# Designing a minibinder for a DUF2007 domain-containing protein

The target is a DUF2007 domain-containing protein from Gammaproteobacteria.

Target sequence: MKKVFTHQNSLIVGNARNLLQEQGIATELRNEFASSAMGETAPLETWPELWVGDADYARAREILNTALVAADAADWTCGSCGETNGGAFECCWHCEAPRPGA

Starting binder sequence: SEEEREFRRELQEIEDELRNFQERRRRIKEEKREGKDPGEVKRKFRKLYEELKELIKKLRKLMKKYPKYPGETSEIITVAYHLMKIVRKHLQ

The predicted pose of the binder on its target:
């Protein structure tokens, strides 16, 4: 198995886990409790880690890198309800109208 | 600074709420796999989906209140949106 992702914030690691699992990639989460215990700043080696099988590593890296690039895209405004959506949103979070030009 | 401390506190509260939502999704999915009543499972997913909408509203308000920290809040909104997408699949 190879480590594919780590982050000090367990929400971010959990999101990465969900993204890979949606694509059918088996994952192992390590250190999931060490850095969140006591609610204090943790050393780097205690950060939650996401691991995948060696055969899945390249695909997993591609999926996570694609999601990171999409998250950096500019915000957009829904034409139906007027709400602001993040660059990674494929449809409006409020009314589910599809993203324009997608 | 005092503003940064307030922002961190408010963001932390929302992050804790989102962690609870991630755990609730896992528990509901386990109930579905165990063959629990499909109507109850779907209703629990629908409730979680609506609570996630309210959480995104809180995050949008937080971003407006503290415009100096847009990246951190946007990162958490993205996590919430991904969870919404997963939950929505169970409502279809």
């Amino acid at each position: 198995m190879k480590k594919v992702f780590t982050h000090q914030n367990s929400l971010i690691v959990g999101n990465a886990r969900n993204l890979l699992q949606e694509q059918g990639i088996a994952t192992e989460l390590r250190n999931e409790f060490a850095s969140s215990a006591m609610g204090e700043t943790a050393p780097l080696e205690t950060w939650p880690e996401l691991w995948v099988g060696d055969a899945d590593y390249a695909r997993a890296r591609e999926i996570l890198n694609t999601a990171l690039v999409a998250a950096d895209a500019a915000d957009w405004t829904c034409g139906s309800c007027g709400e602001t959506n993040g660059g990674a949103f494929e449809c409006c979070w409020h009314c589910e109208a599809p993203r324009p030009g997608a | 600074s005092e503003e940064e401390r307030e922002f961190r506190r408010e963001l932390q509260e929302i992050e804790d709420e989102l962690r609870n939502f991630q755990e609730r999704r896992r528990r509901i999915k386990e109930e579905k796999r165990e063959g629990k009543d499909p109507g109850e499972v779907k209703r629990k997913f629908r409730k979680l989906y609506e609570e996630l909408k309210e959480l995104i509203k809180k995050l949008r308000k937080l971003m407006k209140k503290y415009p100096k920290y847009p990246g951190e809040t946007s990162e958490i909104i993205t996590v919430a949106y991904h969870l919404m997408k997963i939950v929505r699949k169970h409502l279809q």

All structures here are computed, so every effect on binding is a prediction rather than a measurement.

## Round 1: Arg25Phe/Ile77Met

Would Arg25Phe/Ile77Met in the binder be a gain or a loss for binding? A predicted gain, and this variant becomes the baseline.

On binder helix 1, Arg25 only grazes the target, whereas Phe25 lays its ring against target Asn18. Binder position 77, on helix 3, just brushes target Phe89 with either side chain. New hydrogen bonds link binder Gln22 to the backbone of target Leu11, and binder His90 to target Glu22. The pair may seat the binder more closely, though neither substitution can be credited alone.

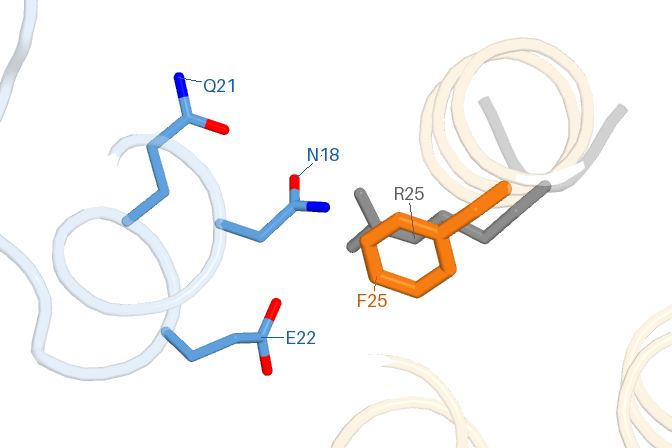
Arg25Phe near target Asn18, Gln21 and Glu22, with the old side chain gray, the new one orange and target residues blue. These views use one predicted model apiece and draw its polar contacts as dashes; some don't hold up in repeat predictions, and the text doesn't count them.

## Round 2: Arg19Gln/Arg60Glu

Does Arg19Gln/Arg60Glu hurt binding? Yes, it is predicted to, so the baseline stays.

On binder helix 1, Gln19 still rests on target Leu11 but lacks the arginine's hydrogen bonds to target Asn9 and Ser10. On helix 2, binder Arg60 lies against target Thr84, while Glu60 brings a negative charge close to target Glu83. Lost bonding, repulsion or both could be responsible.

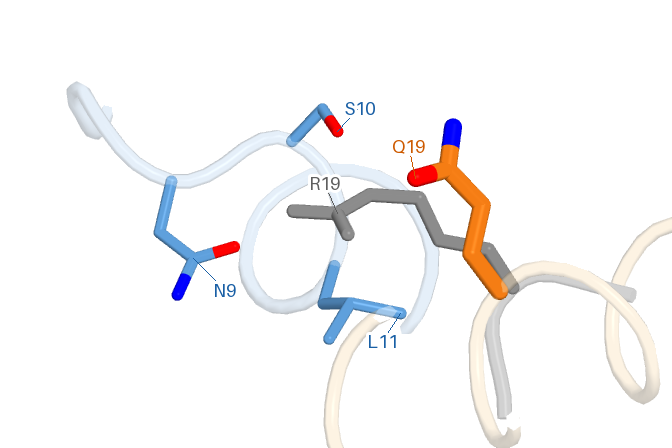
Arg19Gln beside target Asn9, Ser10 and Leu11.

## Round 3: Gln22Ser/Lys29Glu

True or false: the Gln22Ser/Lys29Glu variant is expected to bind less tightly than the baseline. True, and it is dropped.

Both helix 1 positions disengage. Binder Gln22 bonds to the backbone of target Leu11 and sits against target Gly14, which serine seems too short to reach. Reversing the charge of binder Lys29 removes its salt bridge to target Glu22. Binder Arg19, Phe25 and His90 also lose contacts.

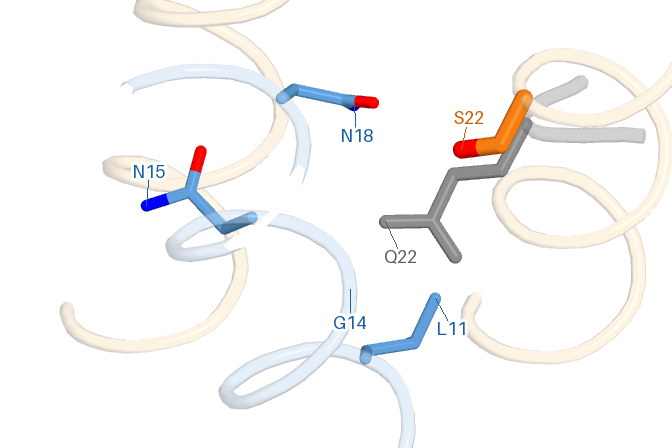
Gln22Ser near target Leu11, Gly14, Asn15 and Asn18.

## Round 4: Phe25Ile/Ile56Thr

Does Phe25Ile/Ile56Thr make the binder–target association less stable? Yes, the modelled association is less stable, and the baseline holds.

Binder Ile25 loses the ring's contact with target Asn18. On helix 2, the smaller, more polar Thr56 only skims target Trp93, where isoleucine fits closely. Neighbouring contacts shift, with binder Tyr49 trading its bond to target Glu96 for one to the Trp93 backbone. Poorer packing at either substituted site is a plausible cause.

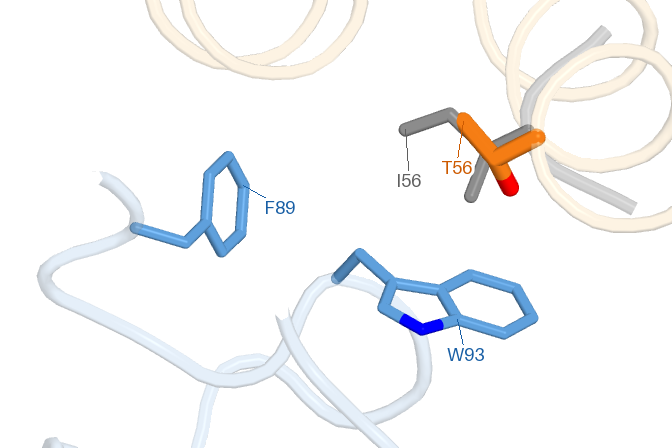
Ile56Thr next to target Phe89 and Trp93.

## Round 5: Gln22Ile/Glu75Arg

Would binding gain or lose from Gln22Ile/Glu75Arg? It is predicted to lose, so neither substitution is kept.

The side chain of binder Ile22 cannot hydrogen-bond to the backbone of target Leu11, and it also loses touch with target Gly14. On helix 3, binder position 75 leans on target Ile12 whichever charge it carries. The contacts point toward position 22, although the charge reversal may matter too.

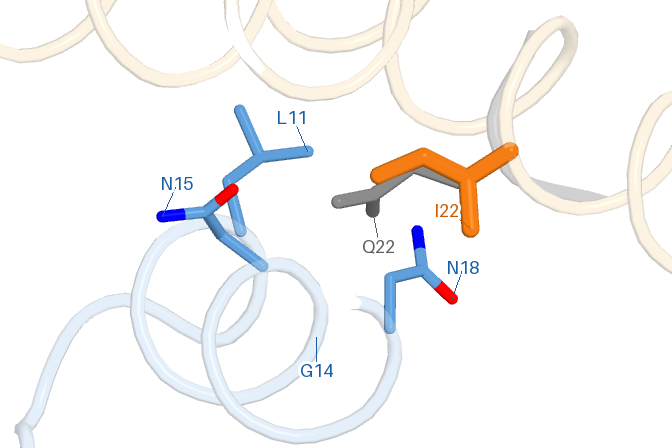
Gln22Ile with target Leu11, Gly14, Asn15 and Asn18.

## Round 6: Gln22Arg/Arg26Ala

Is Gln22Arg/Arg26Ala expected to hurt binding? Yes, and the baseline is retained.

Binder Arg22 preserves the backbone bond to target Leu11 and the contact with Gly14. A turn along helix 1, Ala26 removes a positive charge near target Arg17 but makes no lasting contact itself. Neither change looks harmful locally. The cost may lie elsewhere: binder Arg19 and His90 lose their bonds to target Asn9 and Glu22, respectively, and binder Phe25 leaves target Asn18.

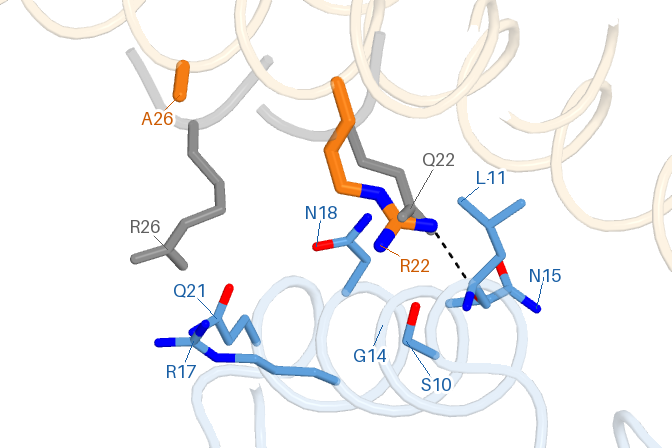
Gln22Arg/Arg26Ala near target Leu11, Gly14, Arg17 and Asn18.

## Round 7: Arg26Gln/Ile56Met

True or false: the Arg26Gln/Ile56Met variant binds less tightly than the baseline. False; it is predicted to bind more tightly and becomes the new baseline.

Binder Arg26 puts a like charge beside target Arg17. Neutral Gln26 instead rests against that residue and hydrogen-bonds to target Asn18 and Gln21. Flexible binder Met56 reaches target Phe89 as well as Trp93, and binder Arg60 gains a bond to target Thr84. Replacing repulsion with hydrogen bonds and covering more aromatic surface could both contribute.

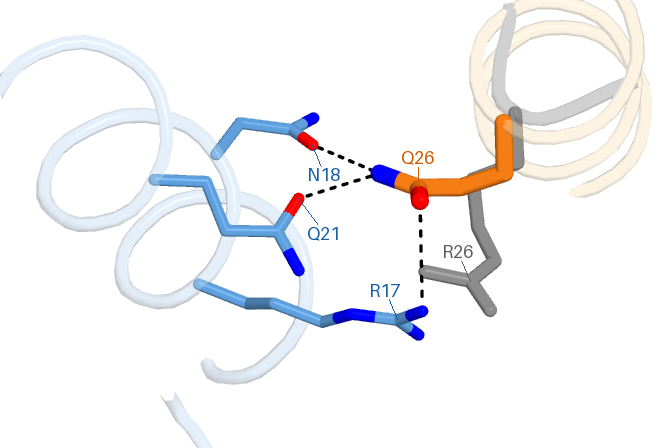
Arg26Gln among target Arg17, Asn18 and Gln21.

## Round 8: Gln22Leu/Glu75Ser

Does Gln22Leu/Glu75Ser destabilize the association? Yes, its computed stability falls, and the pair is set aside.

Binder Leu22 touches target Leu11 but gives up the backbone bond and the contact with Gly14. Short binder Ser75 scarcely reaches target Ile12, and binder Arg19 loses its bond to target Asn9. A new salt bridge from binder Arg60 to target Glu83 apparently cannot compensate.

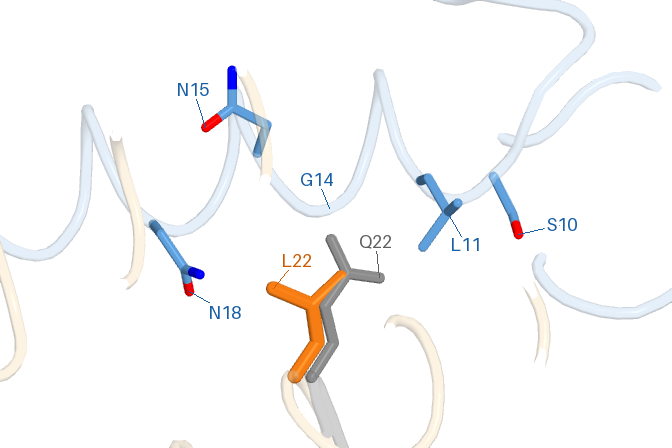
Gln22Leu alongside target Leu11, Gly14 and Asn18.

## Round 9: Thr78Ile/Tyr81Val

Would Thr78Ile/Tyr81Val be a gain or a loss for binding? A predicted loss, leaving the baseline in place.

On helix 3, binder Tyr81 lies against target Phe89 and hydrogen-bonds to the backbone of target Glu90 and Cys91. Valine, short and without a hydroxyl, keeps only the Phe89 contact. Binder Ile78 meets target Ala71, where threonine merely brushes target Ala88 and Phe89. The missing backbone bonds probably outweigh that added packing.

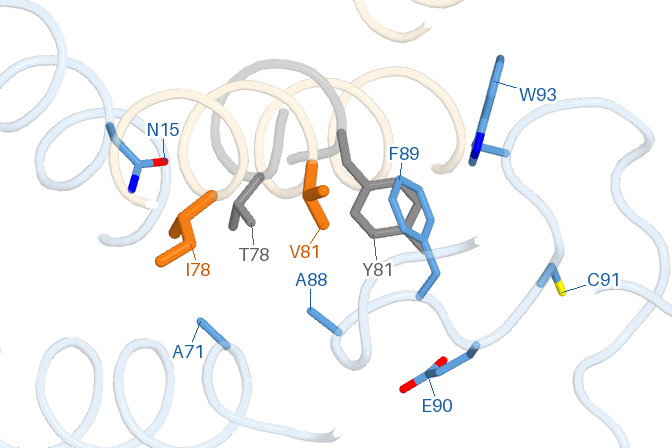
Thr78Ile/Tyr81Val near target Ala71, Phe89, Glu90 and Cys91.

## Round 10: Met63Lys/Lys85Met

Does Met63Lys/Lys85Met hurt binding? No, it is predicted to help, and both substitutions join the baseline.

On helix 2, binder Met63 has no stable partner, while Lys63 forms a salt bridge with target Asp75. Nearby, binder Arg60 moves from target Thr84 to pair with Glu83. On helix 3, binder Met85 gives up the lysine's salt bridge to target Glu90 and only grazes Cys91. The new charge pairs may be worth more than the old, but the substitutions are not tested separately.

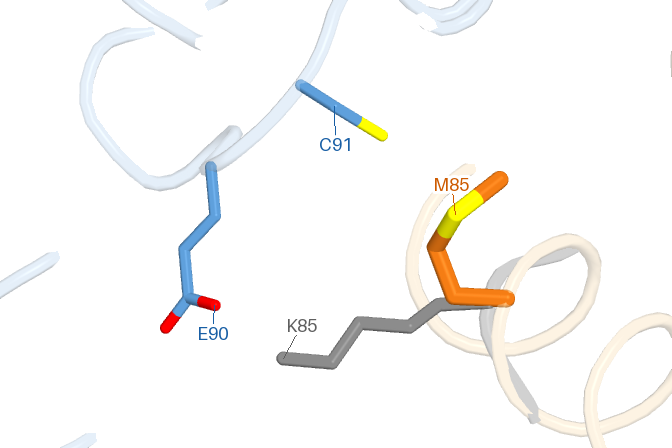
Lys85Met beside target Glu90 and Cys91.

## Round 11: Glu15Gln/Arg60Leu

True or false: Glu15Gln/Arg60Leu loosens binding relative to the baseline. False; predicted binding is roughly equal, and the baseline stays.

On helix 1, binder Gln15 matches the glutamate's bond to target Asn9 and its contact with Leu11. Binder Leu60 exchanges the salt bridge with target Glu83 for packing against Thr84 and Trp93. Binder Met77 and Met84 settle onto target Phe89 and Trp93, respectively, while binder Lys53 loses its bond to the backbone of target His94. Nonpolar gains seem to balance polar losses.

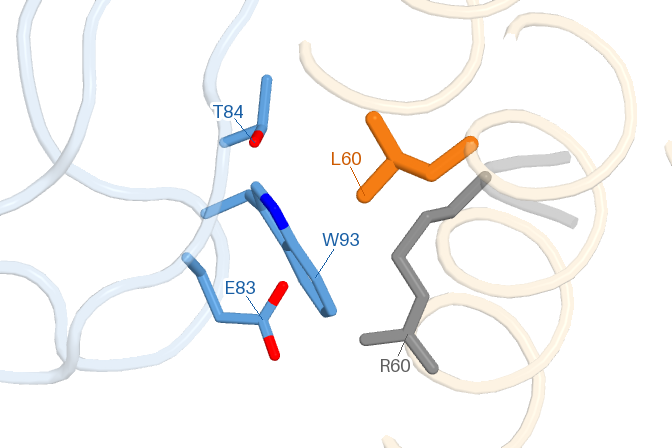
Arg60Leu with target Glu83, Thr84 and Trp93.

## Round 12: Lys57Arg/Arg60Leu

Does Lys57Arg/Arg60Leu make the association less stable? No, modelled stability is about the same, and the pair is not adopted.

Either long, positive side chain at binder position 57, on helix 2, lies against target Trp93. Binder Leu60 repeats its trade of a salt bridge for packing, and binder Tyr49 and Lys53 lose hydrogen bonds. The bridge to target Glu83 again appears replaceable.

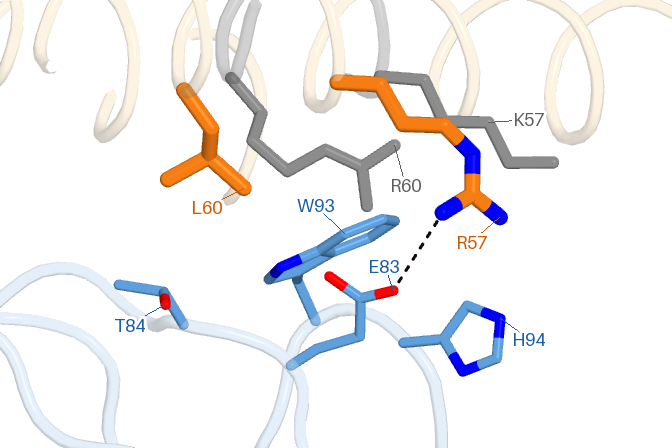
Lys57Arg/Arg60Leu near target Glu83, Thr84, Trp93 and His94.

## Round 13: Gln26Thr/Met56Phe

Is Gln26Thr/Met56Phe a gain or a loss for binding? The prediction is a loss, so the baseline continues.

The shorter binder Thr26 loses the glutamine's contacts with target Arg17, Asn18 and Gln21. Binder Phe56 still meets target Phe89 and Trp93, as methionine does. The lost polar network is the likelier cause, though a rigid ring at position 56 might also fit less well.

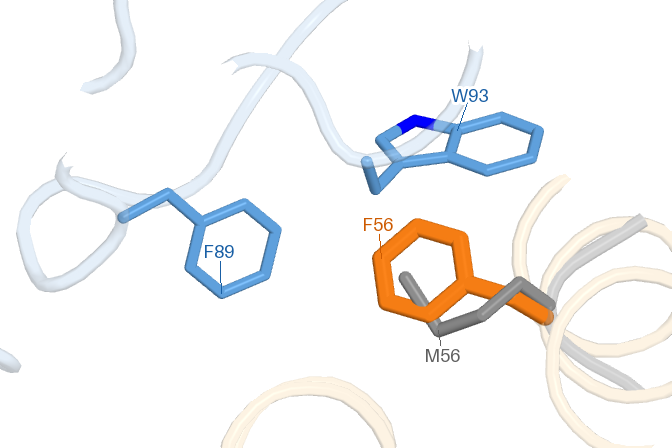
Met56Phe next to target Phe89 and Trp93.

## Round 14: Glu51Asp/Lys57Arg

Does Glu51Asp/Lys57Arg harm binding? No, predicted binding is essentially unchanged, and the baseline is kept.

Both helix 2 substitutions preserve charge. Binder position 51 makes no lasting target contact with either acid, and binder Arg57 rests on target Trp93 as lysine does, so the target probably meets much the same surface.

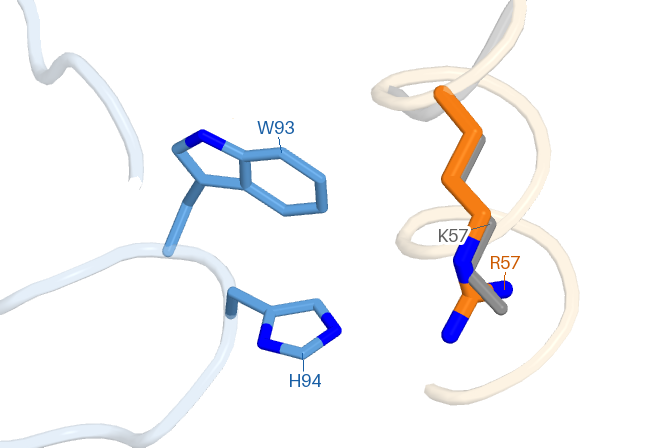
Lys57Arg beside target Trp93 and His94.

## Round 15: Glu15Arg/Val79Met

True or false: the Glu15Arg/Val79Met variant binds less tightly than the baseline. True, according to the prediction, and it is discarded.

Binder Arg15 still touches target Leu11, but neither it nor binder Arg19 now bonds to target Asn9. On helix 3, binder Met79 extends beyond the valine's contact with target Asn15 to Leu11 and Ile12, while binder Glu75 loses its hold on Ile12. The extra packing seems not to repay the disruption around Asn9.

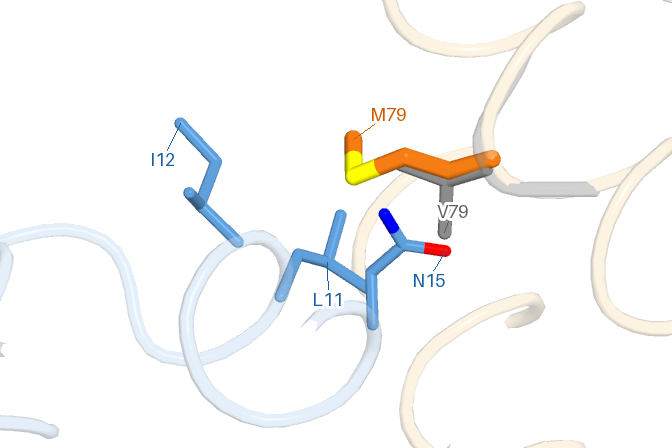
Val79Met among target Leu11, Ile12 and Asn15.

## Round 16: Glu15Gln/Glu54Lys

Is the association less stable with Glu15Gln/Glu54Lys? No, its computed stability is about the same, and the baseline stands.

Binder Gln15 again keeps the contacts with target Asn9 and Leu11, suggesting that hydrogen bonding matters more here than negative charge. Binder position 54, on helix 2, has no steady target partner with either charge.

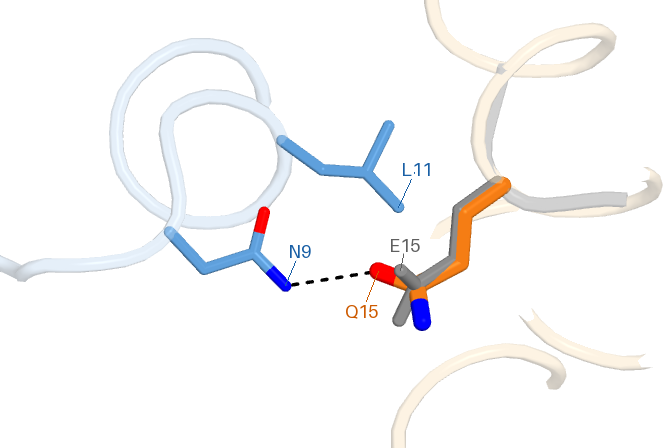
Glu15Gln with target Asn9 and Leu11.

## Round 17: Tyr81Asp/Arg88Asn

Would Tyr81Asp/Arg88Asn be a gain or a loss for binding? A large predicted loss, so the baseline remains.

Binder Asp81 still touches target Phe89 but loses Trp93 and the backbone bonds to Glu90 and Cys91. Also on helix 3, binder Asn88 forfeits the arginine's salt bridge with target Glu96. Binder Tyr49 and Lys53 lose their bonds to target Glu96 and His94 as well. Adding an acid and removing a base near this acidic surface probably compounds the loss of the ring.

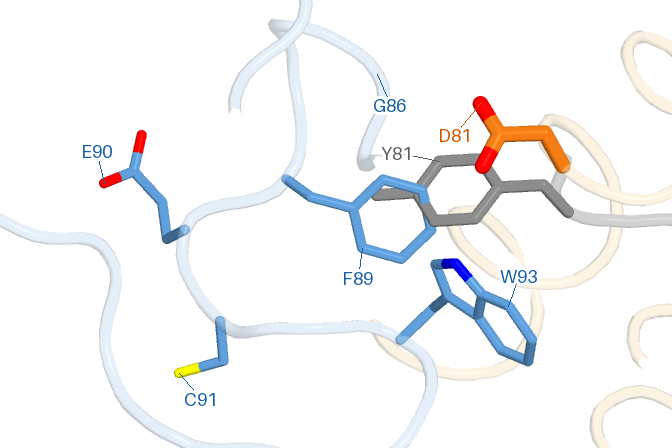
Tyr81Asp near target Phe89, Glu90, Cys91 and Trp93.

## What this target wants from a binder

The best design is the baseline from round 10, carrying Arg25Phe/Arg26Gln/Ile56Met/Met63Lys/Ile77Met/Lys85Met. Its predicted binding is far better than that of the starting design, and its interface is modelled with confidence.

Final binder sequence: SEEEREFRRELQEIEDELRNFQERFQRIKEEKREGKDPGEVKRKFRKLYEELKELMKKLRKLKKKYPKYPGETSEIMTVAYHLMMIVRKHLQ

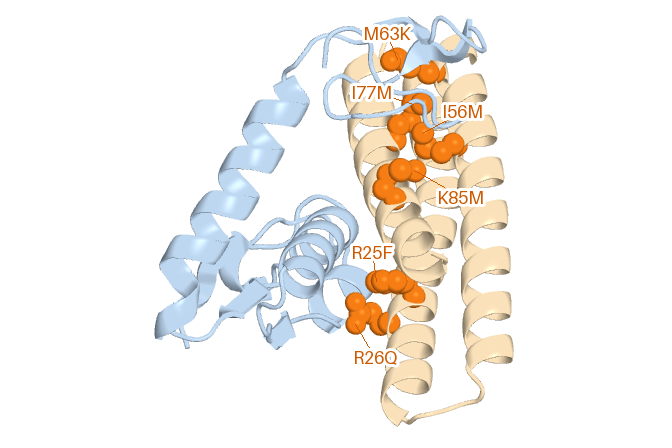
The final complex, with the target pale blue, the binder pale orange and side chains that differ from the start as orange spheres.

Because substitutions come in pairs, preferences at single positions are inferences. On binder helix 1, the predictions favor polar side chains long enough to hydrogen-bond: Glu or Gln at 15 and Arg19 for target Asn9, Gln22 for the backbone of target Leu11, and Gln26 for target Asn18 and Gln21. Binder Phe25 covers target Asn18, and binder Lys29 pairs with target Glu22.

On helices 2 and 3, they favor binder Met56 and Tyr81 against target Phe89 and Trp93, with the tyrosine also bonding to the target backbone. Around these, binder Lys63 and Arg88 meet target Asp75 and Glu96, while position 60 accepts arginine or leucine. Binder His82 and Ile86 contact the target helix around Asn15 and Asn18, but are never varied.

The predictions disfavor shortening the side chains the final binder has at 22, 25, 26 and 81, making position 22 nonpolar, and placing acids at 29, 60 or 81 near the target's glutamates. Added nonpolar contact at the expense of hydrogen bonds at best breaks even.